Student: The target is an ATPase/histidine kinase/DNA gyrase B/HSP90 domain protein from Candidatus Giovannonibacteria, possibly just one domain of it. Its sequence is: MKKILIIDDDRDFSRLLIGLLSKKYKIFAAYDGEEGLLKTNEIKPDLIILDLKMPKMNGIEFLKKIQTGNQTGELPIPILIVSNLDDTEKISEGIALGVRGYIIKSEENFLTIEQDIDRILL

The starting binder is a nanobody, numbered sequentially along its chain: QVQLQESGGGLVAAGGSLRLSCAASGNVDSIRAMGWYRQAPGKERELVASITSDGTIVYADSVKGRFTISRDNAKNTVYLAMASLKPEDTAVYYCAALAVLPGTSGRYPSPFEKYWGQGTQVTVSS

Backbone model:
């Protein structure tokens, strides 16, 4: 069973994704970028779902550290950004860093999030 | 489908310059970012520089101030101008593109597919 790490400080959103995905995937959660780095090393997930706005270490800082600080090279794990509509500059920076996609947080996009994940993992 | 073709690699003395080119073909309208990665012997592939279709640029810290990425949208080509080359810049340089998968809306949010060129060797002699 493929492993997904959700890194998002919004606990309600993480709980929503767990409810949508746990029948198909083993889901883990981290609630800031520093916890996310630690859990990435411990769990070695097959996919990271990453929010851009988080306390302690934001999502762009996470992307840079996972790429350069611990294992230089391309992003070692596929990363899917989830973000609000008004983060376009940070979304573009994530795209430049090589993320595998992004999803704007909205009710309509959550209906297709499993399909997007399946296209990356399966 | 996107195809990428690199050119411009070669042998150069330390302190010298090279300019790499990467031409994209196929479904080029689906491309959202293009960039350069490199892999030195015995090391993992690393990002060197990337540029998005809206002009956002990222550089690896090791090349900032020495390398410049640019894009010619009319030619669907990205360039990497490499100056002040060092022996540690010796690597195979790969062009990469992130493109929206066929059958998606082509808008945010969409998953990306990553495409790679065959690579071009850059060798910097001491």
């Amino acid at each position: 069973m493929k492993k997904i790490l959700i890194i998002d400080d919004d606990r309600d959103f993480s709980r929503l994704l767990i409810g949508l995905l746990s029948k198909k995937y083993k889901i883990f959660a981290a609630y800031d970028g520093e916890e996310g780095l630690l859990k990435t090393n411990e769990i070695k997930p097959d996919l990271i779902i990453l929010d851009l706005k988080m306390p302690k270490m934001n999502g762009i800082e996470f992307l840079k550290k996972i790429q350069t600080g611990n294992q230089t090279g391309e992003l070692p794990i596929p990363i899917l950004i989830v973000s609000n509509l008004d983060d376009t500059e940070k979304i573009s920076e994530g795209i430049a860093l090589g993320v595998r996609g992004y999803i704007i947080k909205s009710e309509e996009n959550f209906l297709t999030i499993e399909q997007d994940i399946d296209r990356i993992l399966l | 489908q996107v195809q990428l073709q690199e050119s411009g690699g070669g042998l150069v003395a330390a302190g010298g310059s090279l300019r790499l080119s990467c031409a994209a073909s196929g479904n080029v309208d689906s491309i959202r970012a293009m960039g350069w990665y490199r892999q030195a012997p015995g090391k993992e592939r690393e990002l060197v520089a990337s540029i998005t279709s809206d002009g956002t640029i990222v550089y690896a810290d090791s090349v900032k101030g020495r390398f410049t990425i640019s894009r010619d949208n009319a030619k669907n080509t990205v360039y990497l101008a490499m100056a002040s080359l060092k022996p540690e810049d010796t690597a195979v340089y790969y062009c990469a593109a992130l493109a929206v998968l066929p059958g998606t809306s082509g808008r945010y949010p969409s998953p990306f597919e990553k495409y790679w060129g065959q690579g071009t060797q850059v060798t910097v002699s001491s």

Where do they meet?

Tutor: The binder's CDR2 lies against the target helix carrying S92, I95 and A96. CDR3 reaches across the target's G98 and R100 to the strand containing Y102 and a second helix bearing D116, R119 and I120. The framework meets a target loop around E74. All the structures and binding effects here are computed, and none is measured.

Student: Does R32Y/L98F/Y108D/F112S reduce how well the binder holds the target?

Tutor: Yes, the predicted hold is far weaker, and no reliable bound arrangement emerges. In the starting binder, R32 in CDR1 only grazes target I95. In CDR3, L98 rests on target I95 and G98, and Y108 on target Y102. Binder F112 nestles against the target's I95, R100, G101 and Y102, while its backbone hydrogen-bonds to R100. Serine would remove much of that nonpolar surface, but the other changes could share the blame. The starting design remains the current lead.

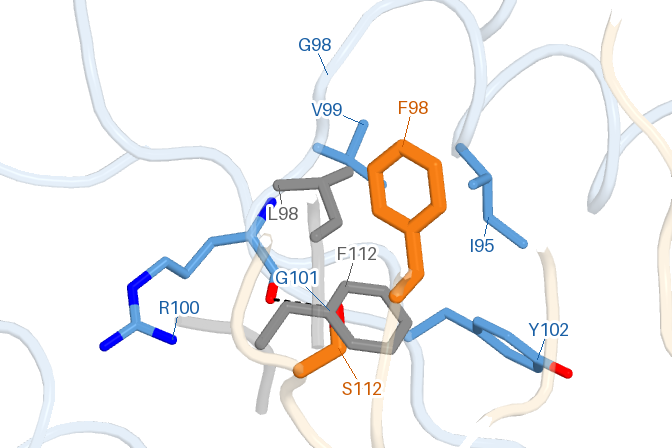
F112S and L98F near target I95, G98, R100 and Y102, with old side chains gray, new ones orange and target residues blue. Only one of the repeated predictions is pictured each time, with dashes for its possible hydrogen bonds; the text goes by what most predictions agree on, which may be fewer bonds.

Student: Is T52I/P109R/F112N/E113A predicted to improve on the current lead?

Tutor: No, it is a large step backward, again without a trustworthy model of the complex. Binder T52 in CDR2 normally sits against target I95 and A96. In CDR3, P109 touches target Y102 and E113 brushes target R100. Losing the F112 ring is common to both variants, which makes it a suspect, though neither isolates it.

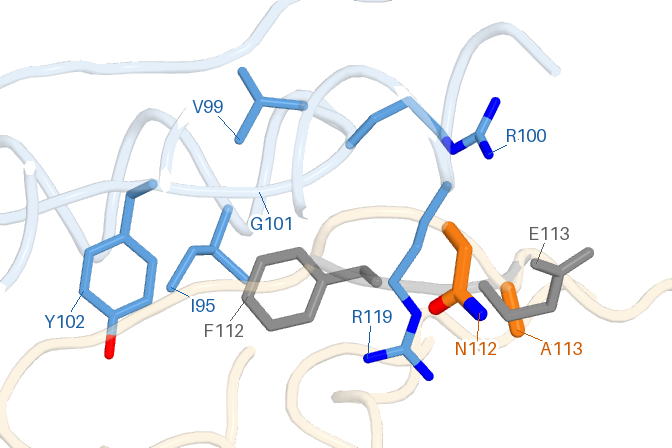
F112N and E113A, overlaid on the earlier design's pose, near target I95, R100 and Y102.

Student: Following K114Q, how does the binder compare with the current lead?

Tutor: It is predicted to bind better, and becomes the current lead. This CDR3 position gives up a salt bridge with target E74 and settles against target R100. A neutral glutamine may be more comfortable than a positive lysine beside that arginine.

Other contacts shift too. Binder R107 gains a salt bridge and Y108 a hydrogen bond with target D86, and framework Y37 meets target P76, while binder Y108 and F112 leave target Y102. The benefit could lie partly in that rearrangement.

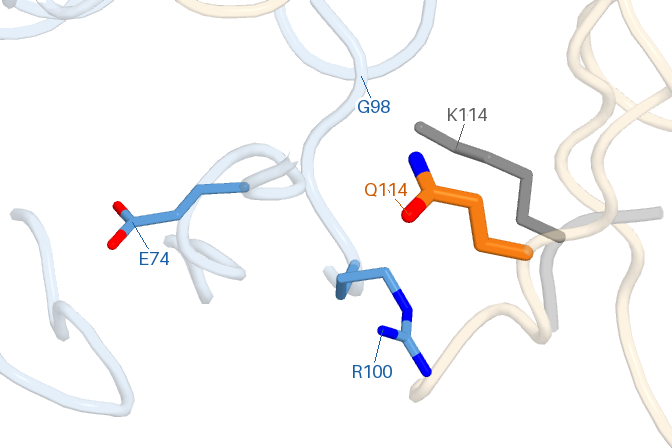
K114Q with target E74, G98 and R100.

Student: Is binding lower or higher after G106R/Y108F/S110F/F112G?

Tutor: Far lower in the prediction, with no dependable placement on the target. Within CDR3, G106 has no steady partner to lose, but phenylalanines remove the hydroxyls of Y108 and S110, residues that hydrogen-bond to target D86 and D116 respectively. Glycine also strips away the F112 side chain and may loosen the loop. These effects cannot be separated here.

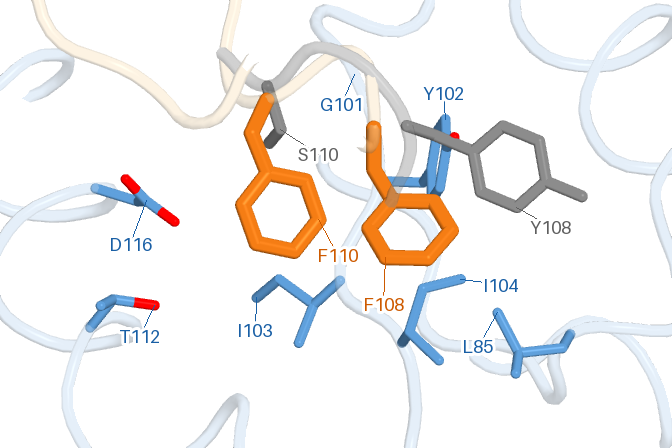
S110F and Y108F near target L85, Y102, I104 and D116.

Student: Does Q114Y weaken the binder's hold?

Tutor: Yes, the modelled hold is reduced, so glutamine stays. Tyrosine keeps contact with target R100 and adds a hydrogen bond to the backbone of target G98. However, the binder loses the R107 salt bridge to target D86 and the Y37 contact with target P76, even as Y108 returns to target Y102. The bulky ring may gain locally at the expense of the wider fit.

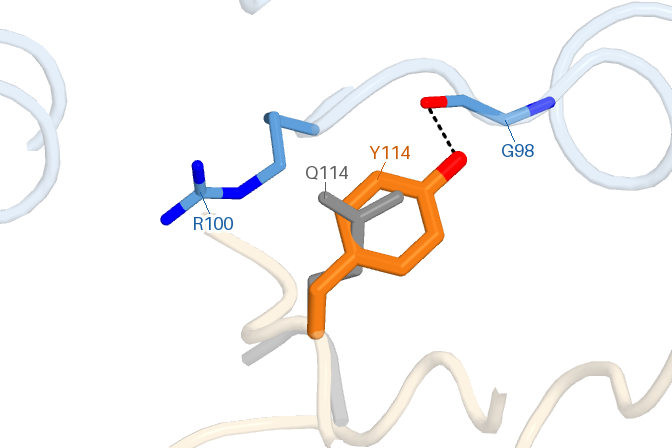
Q114Y beside target G98 and R100.

Student: Is D54T expected to be an improvement on the current lead?

Tutor: No, it is predicted to be a step backward. Both residues at this CDR2 position hydrogen-bond to target S92. The variant even adds framework contacts, from E44 to target Q71 and T72 and from L47 to the backbone of target Q67. The contacts don't explain the loss, and D54 stays.

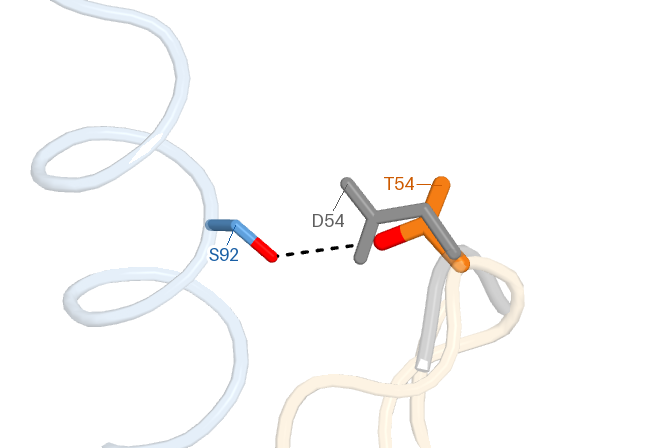
D54T beside target S92.

Student: With L98T, how does binding compare?

Tutor: It is computed to be worse than the current lead's. The binder's leucine lies snugly against target I95 and G98, whereas threonine only skims them and V99. A shorter, more polar side chain probably covers this patch poorly. Binder Q114 gains a hydrogen bond to the backbone of target G98, apparently too little to compensate.

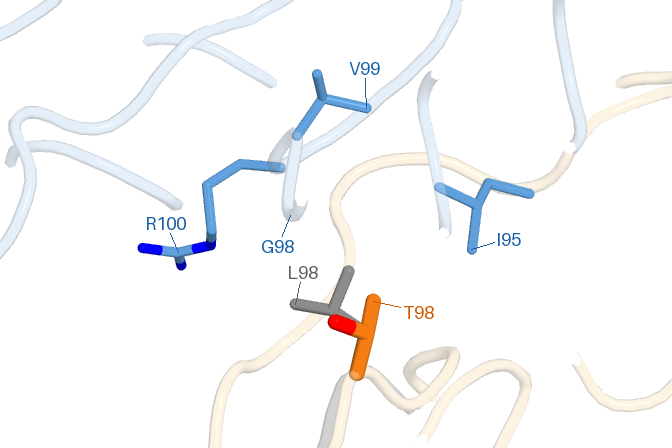
L98T with target I95, G98, V99 and R100.

Student: Is binding lower or higher after F112D?

Tutor: Predicted binding is far lower, and the binder finds no convincing position. This time the change stands alone. In the current lead, phenylalanine lies against target I95, R100 and G101. Aspartate might seem a good partner for the arginine, but the ring probably uses the nonpolar surfaces there, where a charge would be costly to bury. The backbone hydrogen bonds to target R100 may also depend on the ring holding the loop in place.

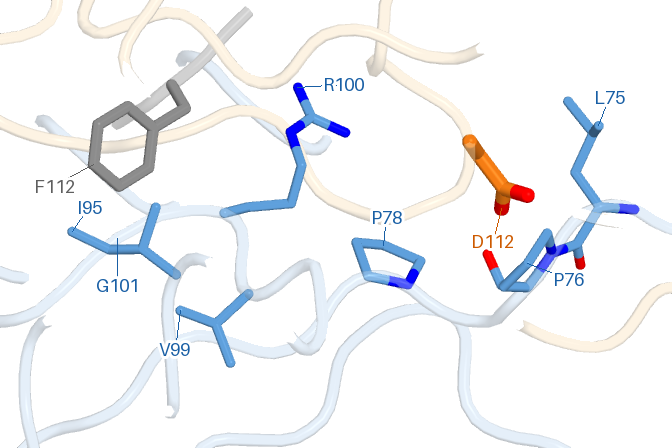
F112D, overlaid on the earlier design's pose, near target I95, V99, R100 and G101.

Student: Does L101M/G106R/S110V/P111V loosen the hold?

Tutor: No, the predicted hold is about the same, and the changes are not kept. All lie in CDR3. Binder M101 makes fuller contact with target R119 than leucine does, while R106 finds no steady partner. V110 trades serine's hydrogen bond to target D116 for a backbone pairing with target Y102. V111 keeps proline's contacts with target D116 and I120 but loses R119. Framework E44 adds hydrogen bonds to the backbone of target N70 and Q71. The gains and losses may cancel.

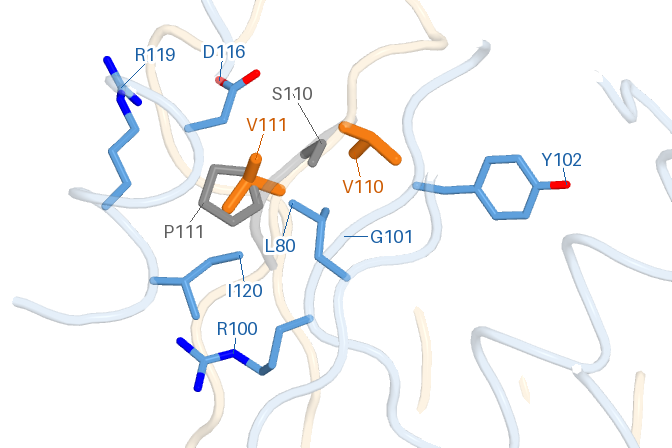
P111V and S110V near target Y102, D116, R119 and I120.

Student: Is the F112E variant predicted to improve on the current lead?

Tutor: No, it falls far behind, with no credible complex. Glutamate reaches farther than aspartate, yet the extra length brings no rescue. That supports the inference that the surface around target I95 and G101 needs nonpolar cover more than target R100 needs an opposite charge.

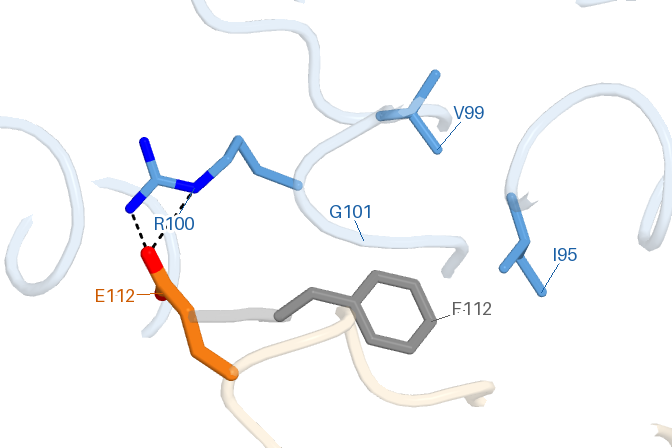
F112E with target I95, V99, R100 and G101.

Student: Following S105T, how does the binder compare?

Tutor: It is predicted to bind comparably. Neither residue at this CDR3 position makes lasting contact with the target, so the added methyl group probably has little to act on. The current lead keeps serine.

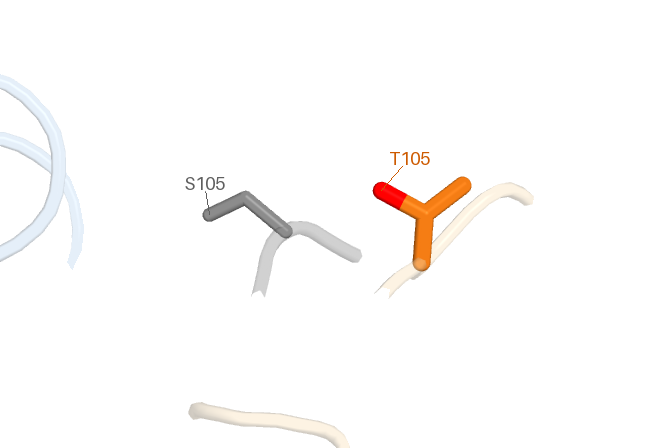
S105T, with the old binder overlaid on the new pose and no target residue near enough to draw.

Student: Is binding lower or higher after L98F/L101Q/Y108R/F112H?

Tutor: Much lower, by prediction, and no bound arrangement is well supported. Histidine keeps a ring at binder position 112, but a smaller, more polar one. The variant also replaces L98 against target I95 and G98, L101 at the fringe of target R119, and Y108 against target D86, I91 and I104. With so much disturbed, histidine cannot be judged separately.

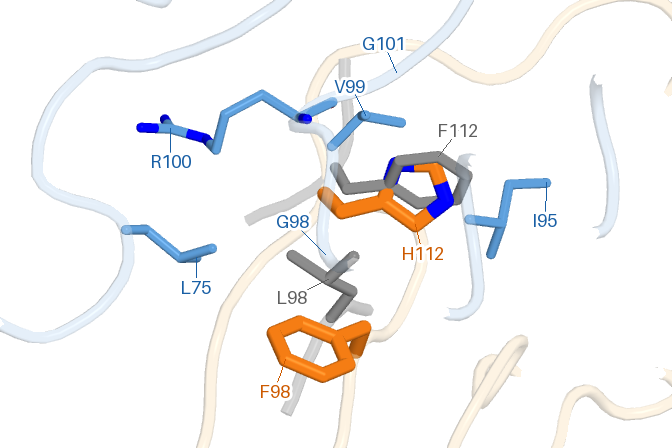
F112H and L98F near target I95, G98, R100 and G101.

Student: Does L101M/G106R/S110T/P111L reduce the hold on the target?

Tutor: No, the modelled hold becomes firmer, and this is now the current lead. Binder M101 rests against target R119, and R106 hydrogen-bonds to target T112. T110 gives up the hydrogen bond to target D116 to lie against target Y102 and pair with its backbone. L111 covers target D116 and R119, though no longer I120. The backbone of binder P102 also bonds to target R119, while the R107 salt bridge and Y108 hydrogen bond to target D86 disappear, along with Q114's contact with target R100.

The earlier variant with valines at 110 and 111 also has M101 and R106, yet is roughly neutral. The difference therefore points to T110, L111 or both. Threonine offers valine's branched shape plus a hydroxyl, and leucine's longer reach may suit the helix surface.

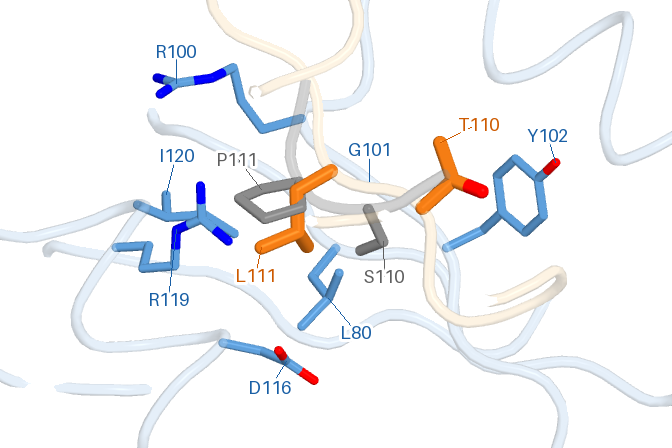
P111L and S110T near target Y102, D116, R119 and I120.

Student: Is S50I/R106K/L111Y/F112W an improvement on the current lead?

Tutor: No, it is a large predicted setback, and its placement is unreliable. Isoleucine cannot supply the hydrogen bond from S50 in CDR2 to the backbone of target A96. Lysine alters the residue that bonds to target T112. Tyrosine and tryptophan add bulk at neighboring binder positions, facing target D116 and R119 on one side and I95 and Y102 on the other. Crowding is plausible, but no single change is isolated.

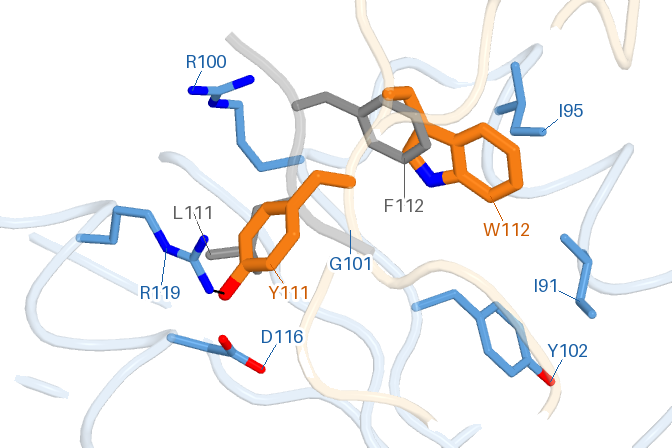
F112W and L111Y near target I95, R100, Y102, D116 and R119.

Student: Following P109S, how does the binder compare with the current lead?

Tutor: It is predicted to bind better, and the change is kept. The binder's proline leans on target I103, whereas serine only brushes target Y102, I103 and N109. The gains appear nearby: binder Y108 pairs its backbone with target I104, T110 adds a hydrogen bond to target Y102, and binder T104 meets target R119, which loses its bond to binder P102. Removing proline's rigid ring may let CDR3 align better along the target strand.

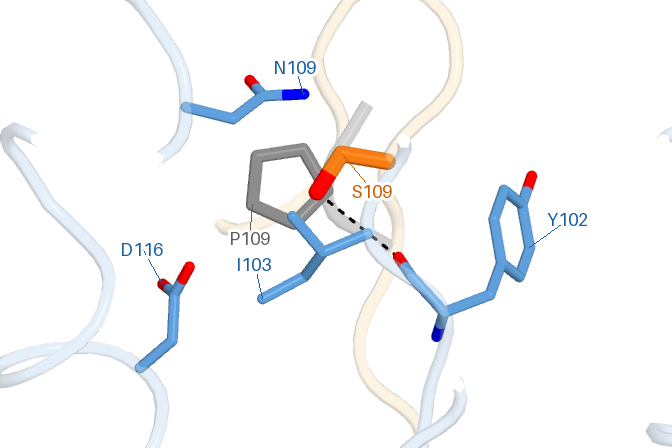
P109S with target Y102, I103, N109 and D116.

Student: Which design is best overall?

Tutor: The one carrying L101M/G106R/P109S/S110T/L111 in place of P111, together with K114Q. It is predicted to bind far better than the start, with a confidently modelled interface. Its sequence is: QVQLQESGGGLVAAGGSLRLSCAASGNVDSIRAMGWYRQAPGKERELVASITSDGTIVYADSVKGRFTISRDNAKNTVYLAMASLKPEDTAVYYCAALAVMPGTSRRYSTLFEQYWGQGTQVTVSS

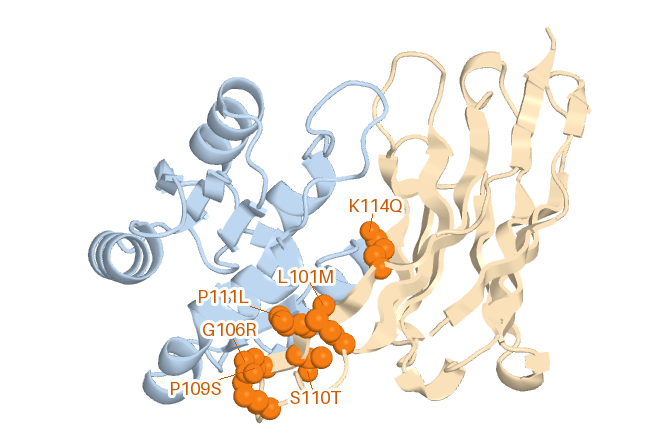
The whole final complex, with the target pale blue, the binder pale orange and side chains that differ from the start as orange spheres.

Student: What does this target want from a binder?

Tutor: The predictions favor nonpolar cover around target I95, supplied by binder F112 and L98. Every variant replacing F112 fares far worse, although only the acidic replacements are tested alone. In CDR2, the favored design retains S50 and D54 as hydrogen-bond partners for target A96 and S92.

They also favor a CDR3 that pairs backbones with target R100, Y102 and I104, through binder F112, T110 and Y108, with serine rather than proline at 109. On the second helix, binder M101 and L111 provide nonpolar contact with target R119. Binder R106 ends up in a salt bridge with target D116, though close to the like charge of R119, and these residues' individual contributions are unresolved.

The predictions argue against an acid at binder position 112, threonine at 54 or 98, and lysine or tyrosine at 114, where neutral, moderately sized glutamine does best of those tried.